# Nanobody substitutions at an interface with an archaeal Holliday junction resolvase

Target, a Holliday junction resolvase (possibly one domain) from a Nitrososphaerales archaeon: MVCLGSAYVRGRSAEYWVKGLLEDQGYLVIRSAASHTPIDLLAAKDGVRLAVQVKVKSRFTKEEKSELMKWAKHFEAKPILATKNRGRWVLKEVV

Starting nanobody: QVQLVESGGGLVQAEGSLRLSCLVSGDDSSLYAAGWYRQAPGKQREFVARIIGYGRISYADSVRGRFTISKDNSKKTLYLQMGSLQPEDTAVYYCRLESIGDYWGQGTQVTVSS

In silico complex, binder last:
Amino acid sequence: MVCLGSAYVRGRSAEYWVKGLLEDQGYLVIRSAASHTPIDLLAAKDGVRLAVQVKVKSRFTKEEKSELMKWAKHFEAKPILATKNRGRWVLKEVV
Amino acid sequence: QVQLVESGGGLVQAEGSLRLSCLVSGDDSSLYAAGWYRQAPGKQREFVARIIGYGRISYADSVRGRFTISKDNSKKTLYLQMGSLQPEDTAVYYCRLESIGDYWGQGTQVTVSS
Repeated sequence: MVCLGSAYVRGRSAEYWVKGLLEDQGYLVIRSAASHTPIDLLAAKDGVRLAVQVKVKSRFTKEEKSELMKWAKHFEAKPILATKNRGRWVLKEVV
Repeated sequence: QVQLVESGGGLVQAEGSLRLSCLVSGDDSSLYAAGWYRQAPGKQREFVARIIGYGRISYADSVRGRFTISKDNSKKTLYLQMGSLQPEDTAVYYCRLESIGDYWGQGTQVTVSS
């Protein structure tokens, strides 16, 4: 018996948690499978689009900000950073 | 936390004009997706006009050609210029900000007399 899901679940549970938060707000959400892109989640509701990067414990660099904003613009989406602050997920627009 | 405050409502004669404003403040207060809705007594709230994304504008059929939505991002203010007003436009007008969550103002009364 191999416990292969634990590493995958830990790496993915942050994205799944944030996905659930957005779904609770009425968004349809897809998770990106692509590595090396700034968008972890792309969400849509009634023409509103959110391009979300999920950060667990690393800082959000200027380079990451620039890339997220560039990609969000091309998707005509609002760039969002999701971070865990004192045990709670906080979603904020990147400006 | 986002706050929306409407202003500019009032009493106007038919065929008159009004300009509504909605000042948006707080975190996540960009005007990426914002619009106007209205509710007449005894009726459901209905869509009036919306700016979304990078300049997509839509209007309800009943106001197309008479109302103009616009925004000033630097002032965090959404506008609705209402022209050729008719008694049927009488309602409480609400601004709405569609951010991560969904936010509404308190409303401003517009009354159009014949």

Numbering is sequential along each chain rather than following an antibody scheme, and all substitutions are in the nanobody. All structures and binding effects described here are computed predictions, not measurements.

The site spans strands, loops and helices of the target. Initially, the nanobody's CDR1 lies against target V48, E76 to K78 and E93. CDR2 meets target D46 to R49 and the stretch from K73 to A77, while CDR3 reaches target Y27, V48, K78, I80 and L91. Each mutant is built on and compared with the incumbent, the best design so far.

## CDR1 and the surface around target K78

D28F/Y32K is predicted to be strongly deleterious. Originally, binder Y32 rests against target V48, E76, A77 and K78 and hydrogen-bonds to the backbone of target R49 and E76, while binder D28 sits near the like-charged target E93. The mutant has no reliable pose. Trading a ring for a positive charge beside target K78 may outweigh any relief of acidic repulsion.

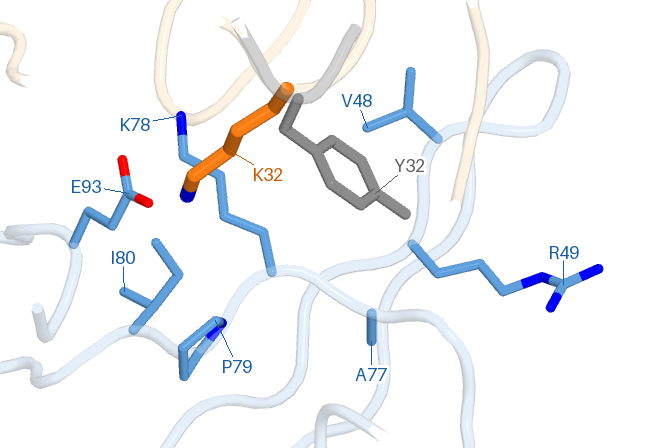
Y32K overlaid on the earlier pose near target V48, A77 and K78, with the old side chain gray, the new one orange and target residues blue. Dashes in these pictures mark polar contacts in a single prediction; only those that persist from model to model count as bonds in the text.

Y32F/D102W ranks far below the starting design. Phenylalanine keeps the ring at binder position 32 but lacks the hydrogen-bonding hydroxyl, and tryptophan adds bulk where binder D102 has no stable contact. The model cannot place this mutant with confidence, leaving the cause open.

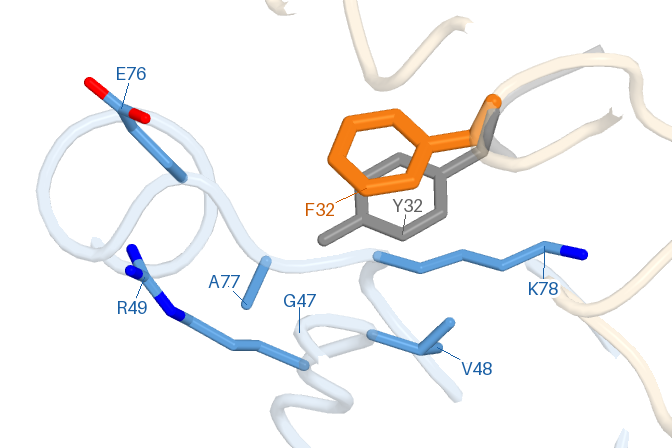
Y32F overlaid on the earlier pose, with target V48, R49, E76 and K78.

S29E/G101M is predicted to be beneficial and becomes the incumbent. Binder S29 has no persistent contact, whereas E29 forms a salt bridge with target K78, despite lying near target E93. Binder S30 adds a backbone hydrogen bond to target E93, and binder D28 no longer sits close to that acid. Binder M101, like the glycine before it, only grazes target Q25. The new charge pair is the likelier explanation, although neither substitution is tested alone.

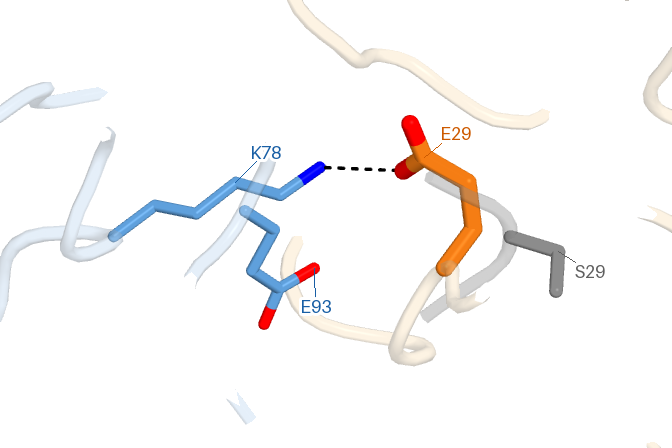
S29E with target K78 and E93.

D28L/S30D is a much poorer predicted binder. Binder residue 28 shifts from target V95 to target E93. Binder D30 forms a salt bridge with target K78 but gives up the serine's hydrogen bonds to target E93. Binder S99 switches its hydrogen bond from target K78 to E93, and binder E29 now touches target V95. The added salt bridge apparently does not compensate for the rearranged network.

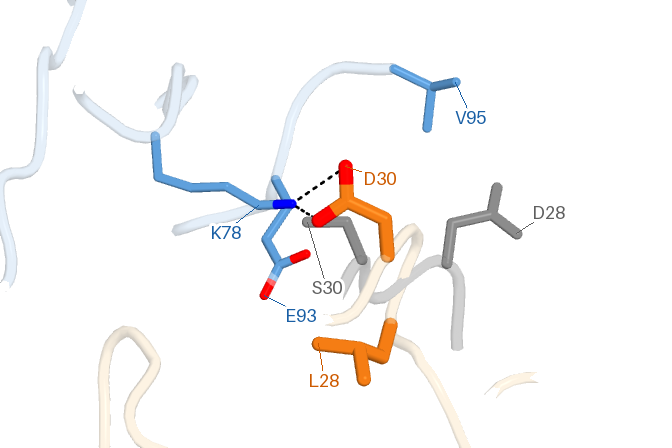
S30D and D28L with target K78, E93 and V95.

## The target loops around G47 and E76, and the adjoining strands

Y32M/R50L is far less likely to bind, by the model. Methionine replaces the ring that lies on target A77 and K78, and leucine cannot reproduce the hydrogen bond from binder R50 to the backbone of target D46. No dependable pose emerges, and either loss could be responsible.

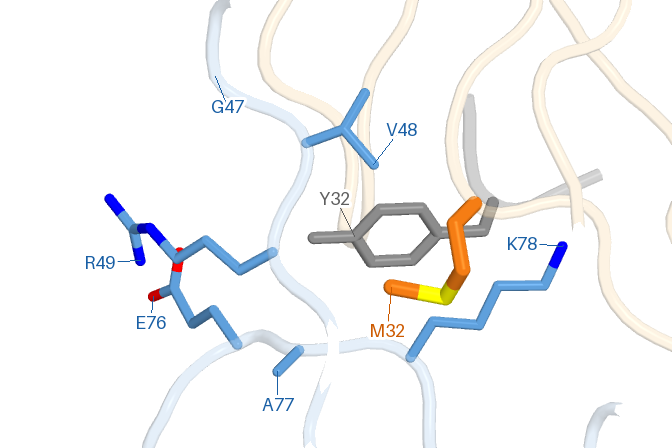
Y32M overlaid on the earlier pose, with target V48, E76, A77 and K78.

R56Q/I100L ranks much worse. In the incumbent, binder R56 hydrogen-bonds to the backbone of target G47 and forms a salt bridge with target E76, although target R49 is close. Binder I100 nestles against target I80 and L91. Glutamine removes the charge and leucine changes the hydrophobic shape, but the mutant's placement is too uncertain to show which matters.

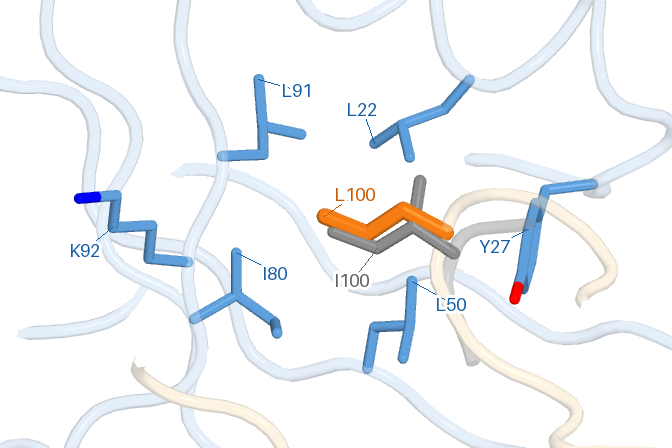
I100L with target Y27, L50, I80 and L91.

Y32R/R56H is predicted to be highly deleterious. It puts a positive charge beside target K78, while the shorter, mostly neutral histidine is unlikely to preserve the salt bridge with target E76. Both changes plausibly contribute to the lack of a well-defined complex.

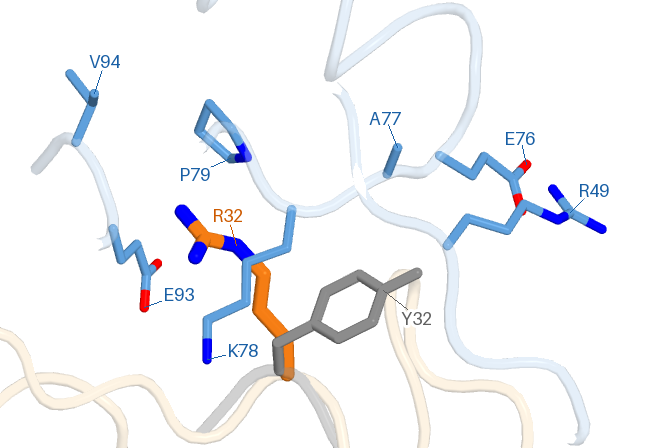
Y32R overlaid on the earlier pose, with target R49, E76, K78 and E93.

Y32F/D102W, now on the S29E/G101M background, ranks better and is carried forward. Binder F32 lies on target A77 and K78 without the tyrosine's hydrogen bonds. Binder W102, unlike the aspartate, engages the target: it hydrogen-bonds to Y27 and covers K45, D46 and V48. Binder Y54 also gains hydrogen bonds to the backbone of target K73 and A77, and packing against the latter. The same pair ranks far worse on the starting sequence, so its value depends on context. Perhaps E29 or M101 steadies a pose in which the tryptophan can reach the target.

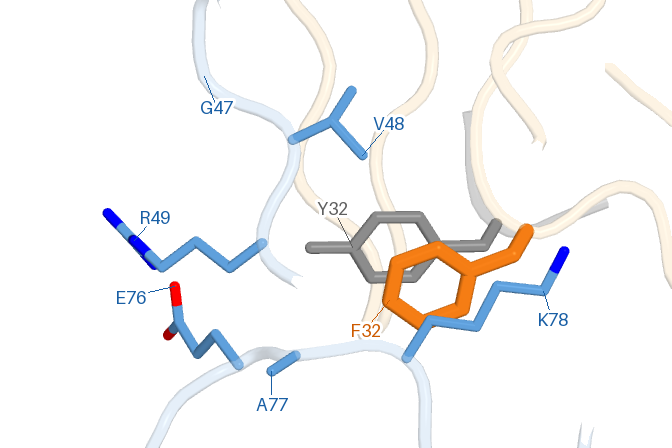
Y32F with target V48, E76, A77 and K78.

## The target's N-terminus and the K73 helix

D27F/Y54I is a far poorer predicted binder. Binder D27 hydrogen-bonds to the backbone of target M1, and binder Y54 both packs and hydrogen-bonds along target K73 to A77. Neither replacement keeps a stable contact, and binder I52 leaves target G47. A new salt bridge between binder D28 and target K92 does not appear to offset these losses.

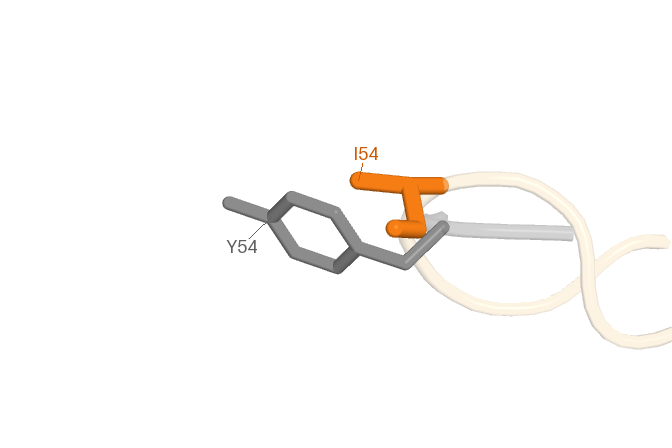
Y54I with the old binder laid onto the new pose, where no target residue is near enough to be drawn.

E29W/M101L ranks well below the incumbent. Tryptophan cannot form the salt bridge with target K78. Binder M101 by now rests on target V2 and L4, where a shorter, branched leucine may fit less well. Without a trustworthy pose, both explanations remain tentative.

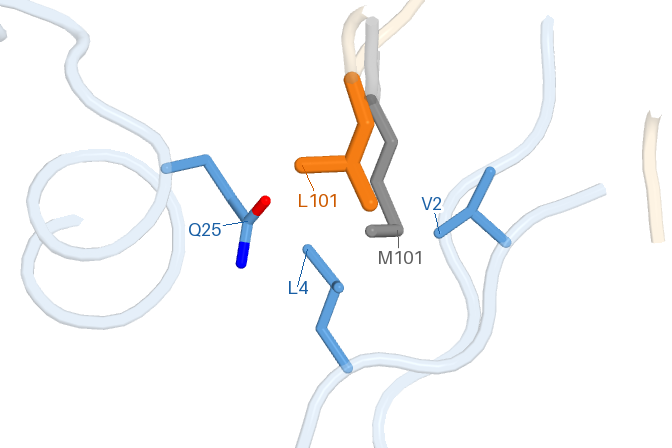
M101L overlaid on the earlier pose, with target V2, L4 and Q25.

E29F/Y54R is predicted to be severely deleterious. It also removes the acid facing target K78, and it replaces the ring against target K73 with a like-charged side chain. The model finds no convincing arrangement, which is consistent with a poorer charge match at both places.

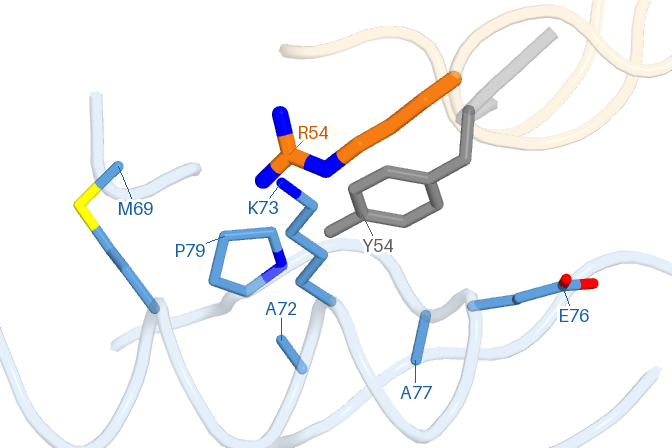
Y54R overlaid on the earlier pose, with target K73, E76 and A77.

## Target K78 and the neighboring V48 strand

E29K/S99L is much less likely to bind, according to the model. Binder E29 and S99 both engage target K78, through a salt bridge and a hydrogen bond respectively. Lysine would turn the first into repulsion, and leucine cannot make the second. The mutant's position is unresolved, so the fate of the backbone hydrogen bond from binder residue 99 to target Y27 is unknown.

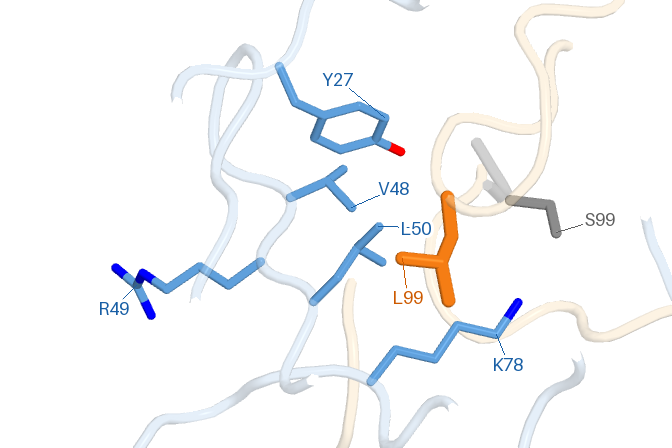
S99L overlaid on the earlier pose, with target Y27, V48 and K78.

F32L/A33V ranks far worse. Leucine removes the flat ring lying on target A77 and K78, and valine enlarges a residue that only brushes target V48. No reliable pose results. Hydrophobicity alone may be insufficient at position 32, or position 33 may have little room.

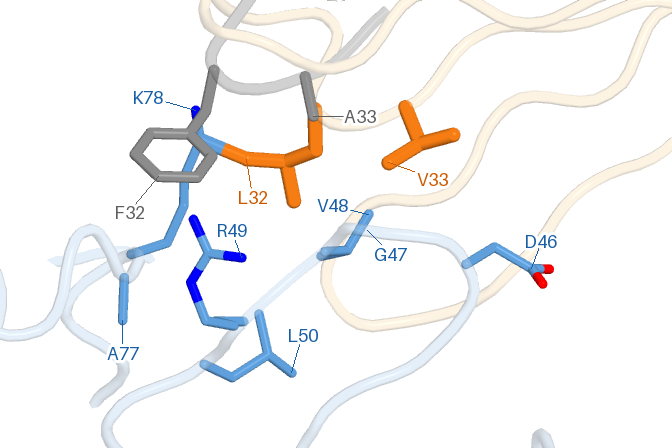
F32L and A33V with target V48, A77 and K78.

## CDR2 beside target E76, and CDR1 beside target E93

I52V/Y54F is predicted to be strongly deleterious. Binder I52 sits against target G47, whereas the shorter valine makes only glancing contact with target G47 and V48. Binder F54 still lies on target K73 and E76, but loses contact with target A77 and the tyrosine's hydrogen bonds to the target backbone. The hydroxyl therefore seems useful, although its effect cannot be separated from that of I52V.

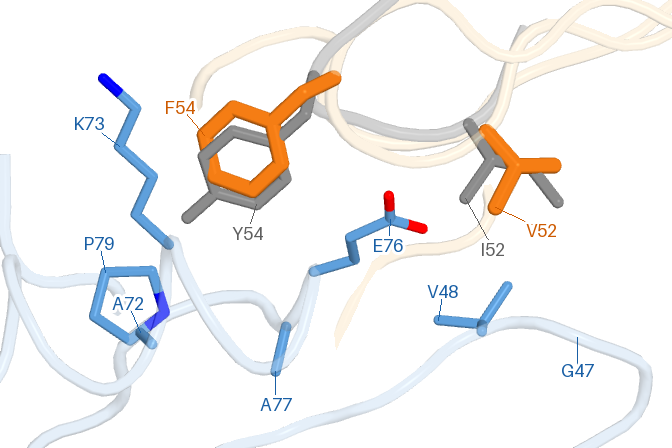
Y54F and I52V with target G47, V48, K73, E76 and A77.

R56L/E98K is a much poorer predicted binder. Leucine can make neither the arginine's hydrogen bond to target G47 nor its salt bridge with target E76. Binder E98 has little contact beyond skimming target V48, but reversing its charge may be unfavorable near this lysine-rich surface. The model yields no credible complex.

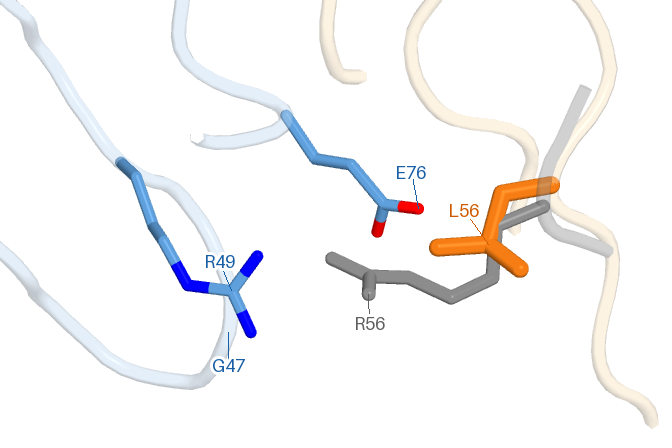
R56L overlaid on the earlier pose, with target G47, R49 and E76.

S30T/R56Y ranks worse than the incumbent. Binder T30 retains the serine's hydrogen bonds to target E93 and adds packing there. Binder Y56 rests on and hydrogen-bonds to target E76, but the salt bridge and the hydrogen bond to target G47 are gone. Position 56 is thus the likelier source of the decline.

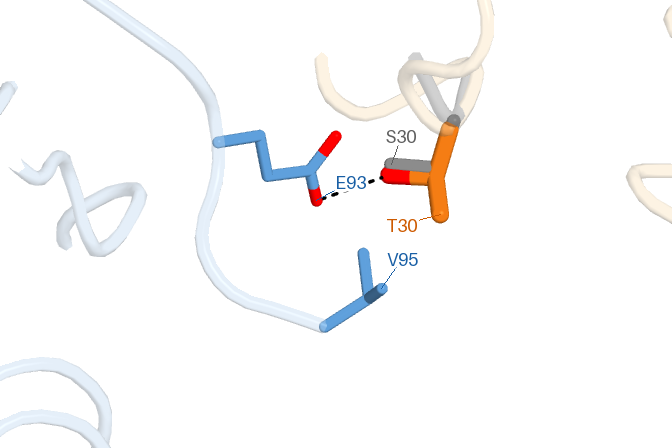
S30T with target E93 and V95.

## The complete interface

The best design carries S29E/Y32F/G101M/D102W. It ranks far better than the starting nanobody, and its predicted interface is confident.

Final nanobody: QVQLVESGGGLVQAEGSLRLSCLVSGDDESLFAAGWYRQAPGKQREFVARIIGYGRISYADSVRGRFTISKDNSKKTLYLQMGSLQPEDTAVYYCRLESIMWYWGQGTQVTVSS

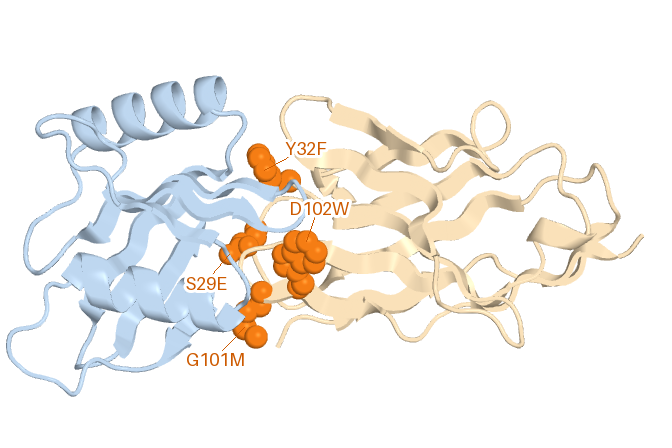
The whole final complex, with the target pale blue, the binder pale orange and side chains that differ from the start as orange spheres.

Because all substitutions come in pairs, preferences at single positions are inferences. In CDR1, the predictions favor an acid at binder position 29 facing target K78, a small hydroxyl side chain at 30 for target E93, and an aromatic ring at 32 over target A77 and K78. Binder D27 adds a hydrogen bond to the target's N-terminal backbone.

In CDR2, they favor keeping binder R50 and I52 against target D46 and G47, Y54 with its hydroxyl beside target K73 and A77, and R56 between target G47 and E76. In CDR3, they favor binder S99 for target Y27 and K78, with I100 and M101 covering the hydrophobic patch of target V2, L4, I80 and L91. Tryptophan at 102 is favored beside target Y27 and V48, but only in the presence of S29E/G101M.

The predictions disfavor positive charges near target K73 and K78, nonaromatic residues at binder position 32, and nonpolar replacements for side chains that form hydrogen bonds or salt bridges. Even conservative pairs such as I52V/Y54F can carry a large predicted cost.